The target is a MIF4G domain-containing protein from the commelinid plants, and the sequence shown may be just one domain of it. MIF4G domains are built from stacked helices and are best known from translation initiation factors.

Target sequence: MSAGWRTLLLRIGDRCPEYGGTADHKEHIVKICYNVLSREYEHSKDDIFEFLLQCAEQLPHKIPFFGVLIGLINLENEDFAKGIVDATQANLQDALHTENRDRIRILLRFLCGLMCSKVISPNSIIETYETLLSSAATILDEDAGNASWQPRADFYVYCILASLLNSRGFWLVYSLT

The starting design is a 79-residue minibinder: two helices joined by a long, highly charged linker. Helix 1 begins with a run of isoleucines, and helix 2 carries greasy residues among many charged ones. How it sits on the target is an open question, because the model cannot place it with confidence.

Starting binder: DIEIIISFLDKILKIAKKHLKKALKRVAELEEEEEEDDDDDDDEEKKKKFKKTKKKVELLTDIIEEVEELKEEFKKAAQ

All structures and binding effects here are computed, not measured in a laboratory. In each round, substitutions are made on the best design so far, called the reference, and are kept only if the result is predicted to beat it.

## Round 1: position 5

Does the shape of a greasy side chain matter near the start of binder helix 1? p.Ile5Leu trades one hydrophobic residue for another of equal size, branched at a different point.

Predicted affinity stays about level, so the reference keeps Ile5. Neither version has a confidently placed interface, so no contacts can be compared. The result fits the chemistry, since size and greasiness are both preserved.

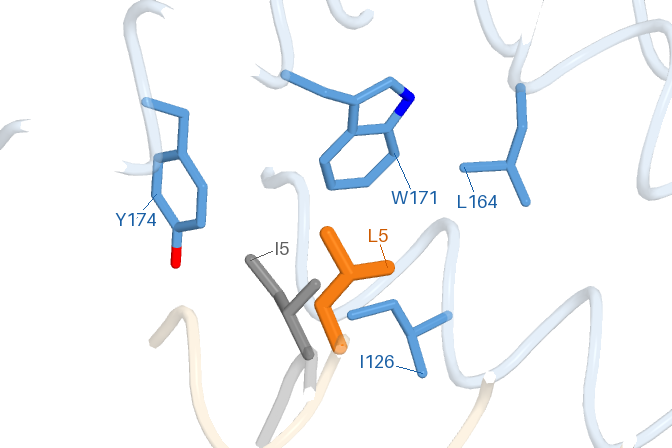
p.Ile5Leu in close-up, with the old side chain gray, the new one orange and the target's Ile126, Leu164, Trp171 and Tyr174 blue. Throughout, dashed lines are the polar contacts of just the one model drawn; the text counts only contacts that most of the models share.

## Round 2: position 8

Can a charged residue replace an aromatic one on helix 1? p.Phe8Glu swaps a large, flat, greasy ring for a negatively charged chain.

The variant is a poorer predicted binder, and Phe8 stays. The model settles on no reliable contacts before or after, so the reason has to come from chemistry: a negative charge probably cannot replace the water-shy surface of the ring.

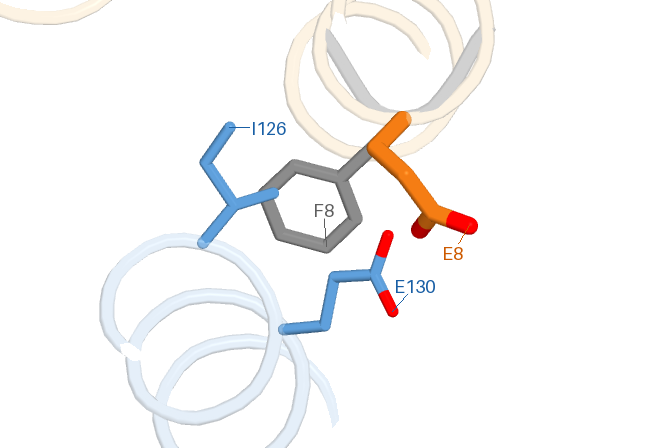
p.Phe8Glu, with the old binder laid onto the new pose and target residues Ile126 and Glu130 drawn.

## Round 3: positions 66, 73 and 74

What if helix 2 becomes greasier at two sites and loses an aromatic ring at a third? p.Glu66Leu/p.Glu73Leu/p.Phe74Val removes two negative charges and shrinks a phenylalanine to valine.

The calculation disfavors the trio, and none of it is carried forward. With no dependable pose on either side of the change, the contacts explain nothing, and the round cannot say which substitution does the harm.

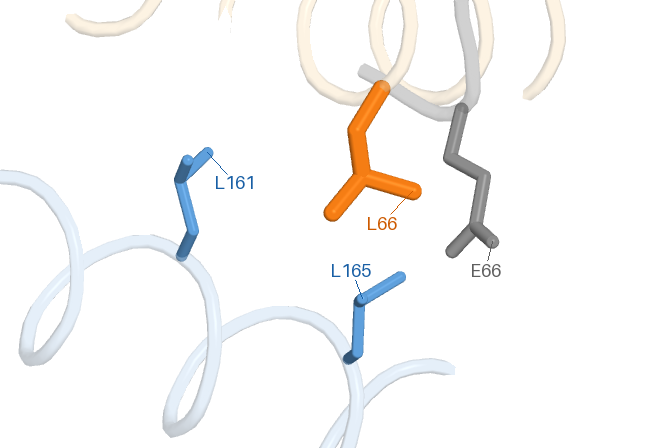
p.Glu66Leu from the triple substitution, with target residues Leu161 and Leu165 drawn.

## Round 4: position 77

Is there room for a little more bulk near the end of helix 2? p.Ala77Val adds two methyl groups to a small side chain.

Predicted affinity decreases, so Ala77 remains. The interface is still unresolved in both models. One possibility is that the site has little space to spare, though no contact is available to confirm it.

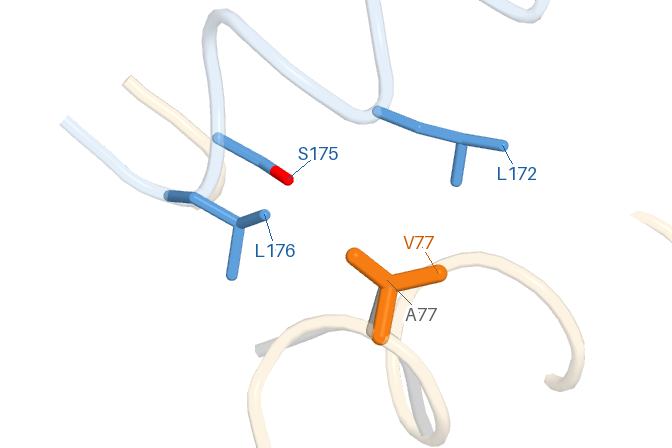
p.Ala77Val, with the old binder laid onto the new pose and target residues Leu172, Ser175 and Leu176 drawn.

## Round 5: position 74

Does Phe74 on helix 2 need to be aromatic and greasy? p.Phe74Gln tests this alone, putting a polar, uncharged chain in place of the ring.

It is a poorer predicted binder, and the reference is unchanged. Again there is no trustworthy set of contacts to compare. Losing a large hydrophobic surface is the likeliest cause, and because this is a single substitution, the drop belongs to position 74.

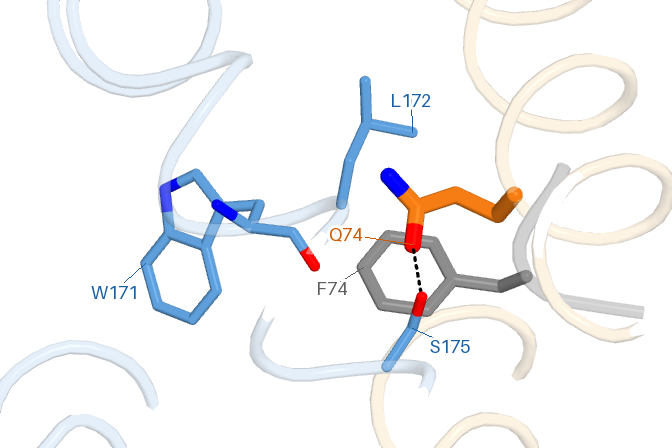
p.Phe74Gln, with target residues Trp171, Leu172 and Ser175 drawn.

## Round 6: positions 22, 69 and 77

How does the binder respond when charge is rearranged on both helices? p.Lys22Gln/p.Glu69Arg/p.Ala77Arg removes a positive charge from helix 1, reverses a charge on helix 2, and puts a long, positive side chain where a small alanine was.

The calculation disfavors this set, and the reference stays as it is. The models give no firm placement, so the loss cannot be pinned to one of the three. Arginine at 77 is, like valine, larger than the original alanine.

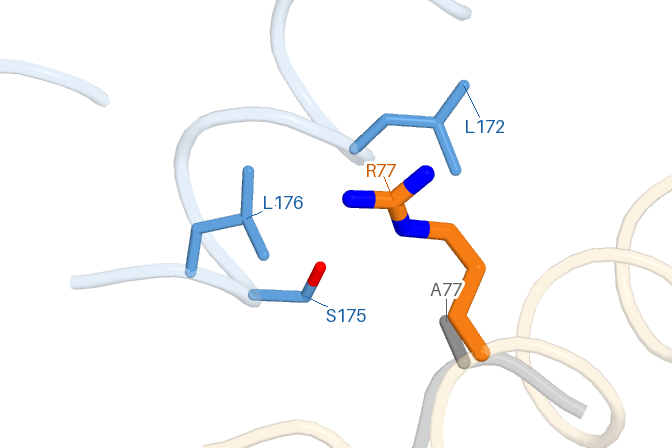
p.Ala77Arg from the triple substitution, with the old binder laid onto the new pose and target residues Leu172, Ser175 and Leu176 drawn.

## Round 7: position 56

Can one positive residue do better than another at the start of helix 2? p.Lys56Arg keeps the charge but exchanges a slim chain for one with a broad, flat end.

This is a better predicted binder, and Arg56 joins the reference. The interface can now be read: Arg56 rests against the target's Gln150 and Asp154 and forms a salt bridge with Asp154. Lys56 had no reliable placement, so we cannot say which contacts are new. Arginine's wider charged group may simply suit an acidic partner with a polar neighbor.

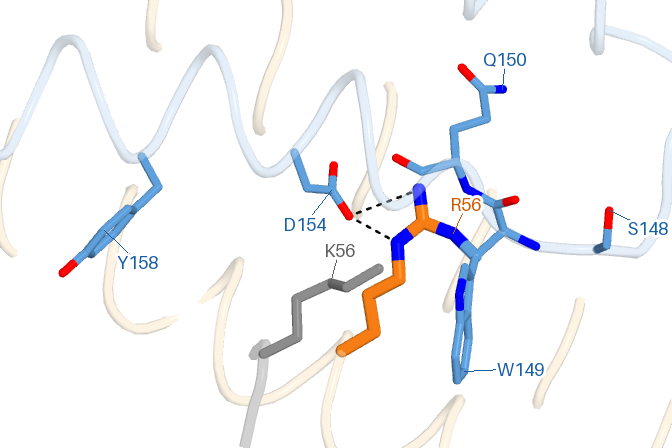
p.Lys56Arg, with target residues Ser148, Trp149, Gln150, Asp154 and Tyr158 drawn.

## Round 8: position 2

Would a side chain able to hydrogen-bond help at the very start of helix 1? p.Ile2Thr replaces a greasy residue with a smaller, partly polar one.

Predicted affinity decreases, and Ile2 is retained. In the reference, Ile2 packs against the target's Ser175 and pairs with it backbone to backbone. Thr2 keeps that pairing and adds a side-chain hydrogen bond to Ser175's backbone, but the packing goes. Elsewhere, Ile5 gains contact with Tyr174, while His19 loses its hydrogen bond to Asp154. The lost greasy surface may outweigh the extra bond.

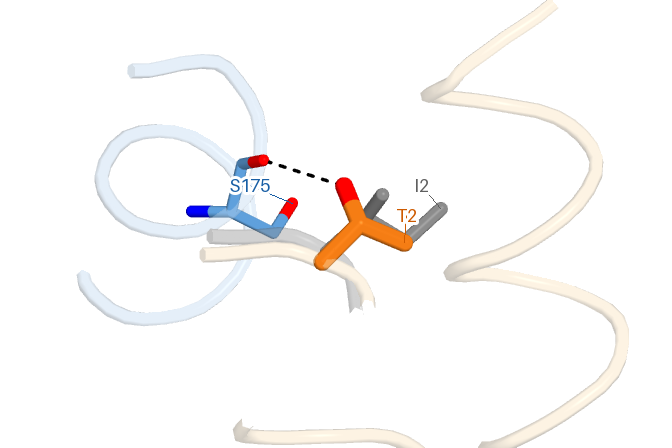
p.Ile2Thr, with target residue Ser175 drawn.

## Round 9: position 29

What does a charge-to-greasy swap do near the far end of helix 1? p.Glu29Ile removes a negative charge and adds a branched hydrophobic chain.

Predicted affinity is essentially unchanged, so Glu29 stays. Neither residue keeps a steady contact with the target, which fits the flat result: this position seems to lie outside the working interface.

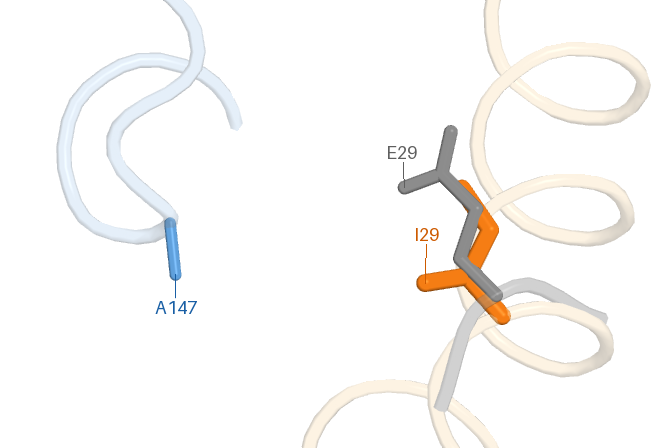
p.Glu29Ile, with the nearby target residue Ala147 drawn.

## Round 10: position 77

Now that the reference has a readable pose, does a larger greasy residue work at position 77? p.Ala77Leu goes a step beyond valine in size.

It is a poorer predicted binder, and Ala77 holds its place. In the reference, the alanine only grazes the target's Leu172 and Leu176. With leucine, the confident pose disappears. Crowding is a reasonable suspicion, since valine, leucine and the arginine-containing set all do worse than alanine.

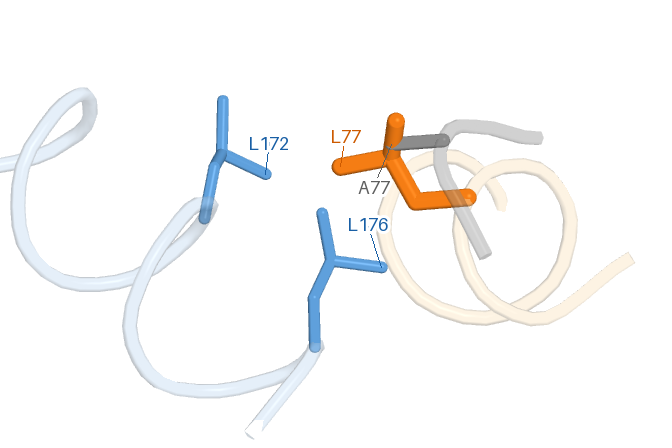
p.Ala77Leu, with target residues Leu172 and Leu176 drawn.

## Round 11: positions 1, 19 and 78

Do three changes spread over both helices add up? p.Asp1Glu/p.His19Tyr/p.Ala78Gly lengthens an acid at the binder's first residue, puts a phenol ring in the middle of helix 1, and trims a small residue near the end of helix 2.

The calculation disfavors the combination, and none of it is kept. Asp1 packs on Tyr174 and pairs through its backbone with Thr177; Glu1 keeps only the packing. His19 packs on Leu140 and Ala153 and hydrogen-bonds to Asp154, whereas Tyr19 keeps the packing but bonds to the backbone of Ala137 instead. Residue 78 grazes Leu176 either way. Ile5 gains Tyr174, and Arg56 loses Gln150. Several contacts are lost, but no single substitution can be blamed.

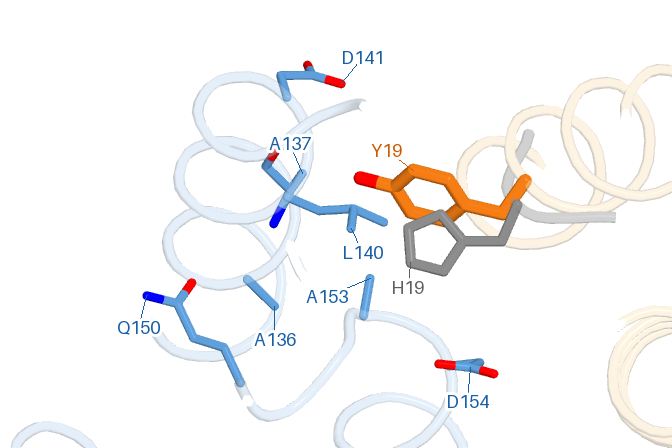
p.His19Tyr from the triple substitution, with target residues Ala136, Ala137, Leu140, Asp141, Gln150, Ala153 and Asp154 drawn.

## Round 12: positions 1, 9 and 66

How well does the interface tolerate extra positive charge? p.Asp1Asn/p.Leu9Lys/p.Glu66Lys neutralizes the first residue and places lysines on helix 1 and helix 2.

Predicted affinity decreases sharply, and the reference is untouched. Before the change, Asp1 packs on Tyr174 and pairs with Thr177's backbone, Leu9 brushes Leu164, and Glu66 brushes Leu161 and Leu165. Afterward, no confident pose survives. Charged lysines facing leucines are a plausible cause, but the three changes are not separated.

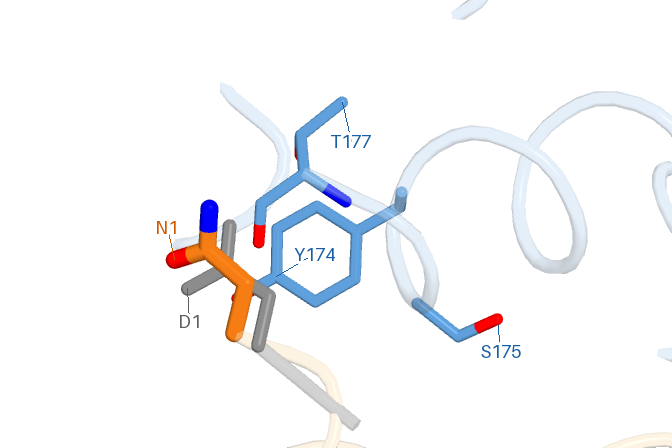
p.Asp1Asn from the triple substitution, laid onto the earlier design's pose, with target residues Tyr174, Ser175 and Thr177 drawn.

## Round 13: position 63

Could a polar residue serve in the middle of helix 2, next to greasy target side chains? p.Ile63Gln swaps a branched hydrophobic residue for a longer, uncharged polar one.

This is a far better predicted binder, and Gln63 enters the reference. Ile63 packs on Leu161; Gln63 touches both Leu161 and Leu165. The whole pose also shifts. Ile5 now meets Ile126, Leu9 meets Leu164 and Ile12 meets Ile160, while Asp1 loses Tyr174, Ile2 its backbone pairing with Ser175, and Lys18 its salt bridge with Asp141. Glutamine's extra length may help it reach both leucines, but that alone hardly explains so large a gain.

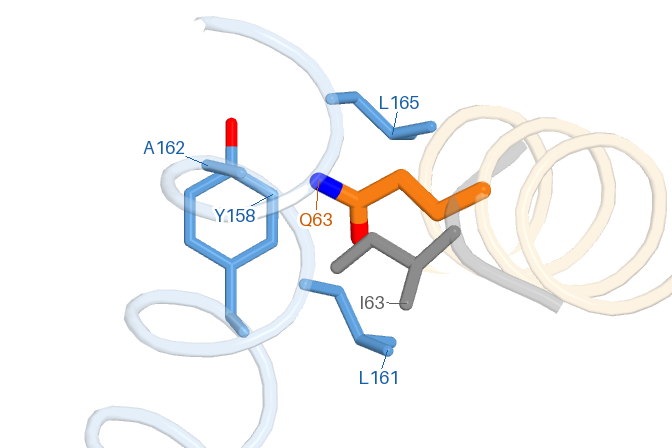
p.Ile63Gln, with the old binder laid onto the new pose and target residues Tyr158, Leu161, Ala162 and Leu165 drawn.

## Round 14: positions 1, 19 and 66

What happens when three side chains are made smaller or greasier at once? p.Asp1Ser/p.His19Leu/p.Glu66Asp removes a charge at the first residue, turns a histidine into leucine, and shortens an acid by one carbon.

The trio is favored by the calculation, and all three join the reference. His19 packs on Ala153, Asp154 and Val157 and hydrogen-bonds to Asp154. Leu19 gives up the bond but keeps the packing and adds Trp149. Asp66 still packs on Leu165, and residue 1 touches the target only lightly before and after. Lys22 gains Leu140 and a hydrogen bond to Asn146's backbone, Arg56 regains packing on Asp154, and Leu9 loses Leu164. Leucine suits its greasy neighbors, but the credit remains shared.

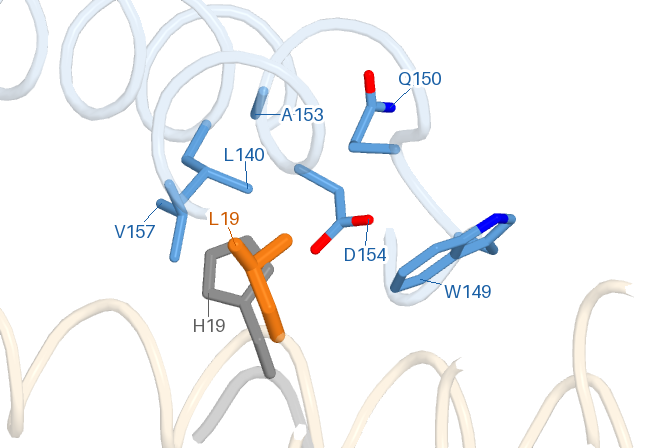
p.His19Leu from the triple substitution, with target residues Leu140, Trp149, Gln150, Ala153, Asp154 and Val157 drawn.

## Round 15: positions 15, 23 and 69

Can a longer greasy chain, a smaller residue and a new ring improve the fit together? p.Ile15Met/p.Ala23Gly/p.Glu69Tyr makes these changes, two on helix 1 and one on helix 2.

Predicted affinity is about the same, so the reference stands. Ile15 packs on Leu133; Met15 also reaches Ala137 and Leu140. Ala23 packs on Trp149, which Gly23 only grazes. Residue 69 shifts from a light touch on Arg168 to one on Leu172. Leu9 and Val67 gain contacts, while Leu19 loses Trp149 and Lys22 loses Leu140 and its hydrogen bond. Gains and losses may roughly cancel.

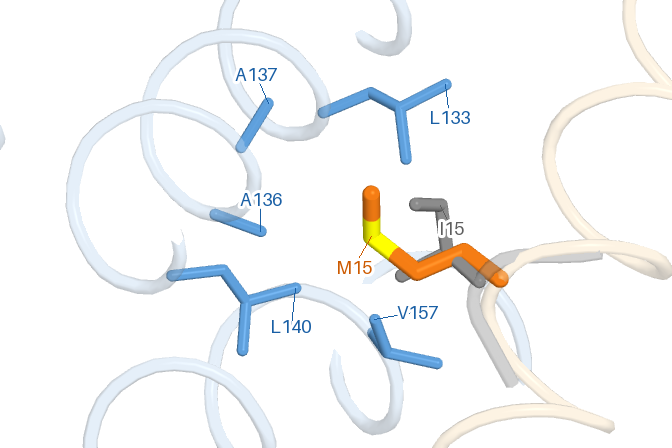
p.Ile15Met from the triple substitution, with target residues Leu133, Ala136, Ala137, Leu140 and Val157 drawn.

## Where the rounds end

The best design overall is the one from round 14, carrying p.Asp1Ser/p.His19Leu/p.Lys56Arg/p.Ile63Gln/p.Glu66Asp. It is a far better predicted binder than the starting design, and its modelled interface is confident.

Final binder: SIEIIISFLDKILKIAKKLLKKALKRVAELEEEEEEDDDDDDDEEKKKKFKKTKKRVELLTDQIEDVEELKEEFKKAAQ

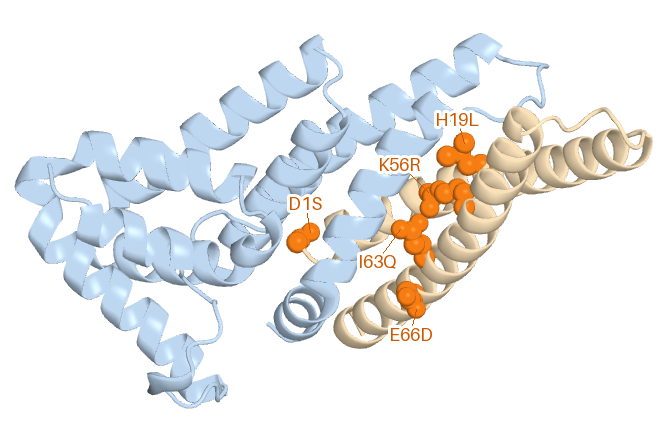
The whole final complex, with the target pale blue, the binder pale orange and the side chains that differ from the start shown as orange spheres.

## What this target wants from a binder

The predictions favor two helices laid along a mostly greasy surface, with a few well-placed polar contacts at one end.

On helix 1, positions 5, 8, 12, 15 and 19 carry the hydrophobic contact. Phe8 sits among Ile126, Tyr129, Leu133 and Ile160, and also beside Glu130, so a negative charge there is a poor choice. Position 5 accepts isoleucine or leucine. Leucine at 19 looks suitable beside Trp149, Ala153 and Val157, though it was tested only in company.

On helix 2, position 74 calls for a large aromatic: Phe74 packs on Trp171, Tyr174 and Ser175, and glutamine alone is worse. Position 77 should stay small. Gln63, beside Leu161 and Leu165, shows that a polar residue can be favored even next to leucines. Aspartate at 66 belongs to a favored set, while leucine and lysine there appear only in disfavored ones.

Positive charge is best spent near the target's Asn146 to Asp154 stretch. Arg56 pairs with Asp154, and Lys22 hydrogen-bonds to the backbone of Asn146 and Ser148. Lysines at 9 and 66 are best avoided, though their separate effects are unknown. Position 29, which makes no steady contact, offers little to gain.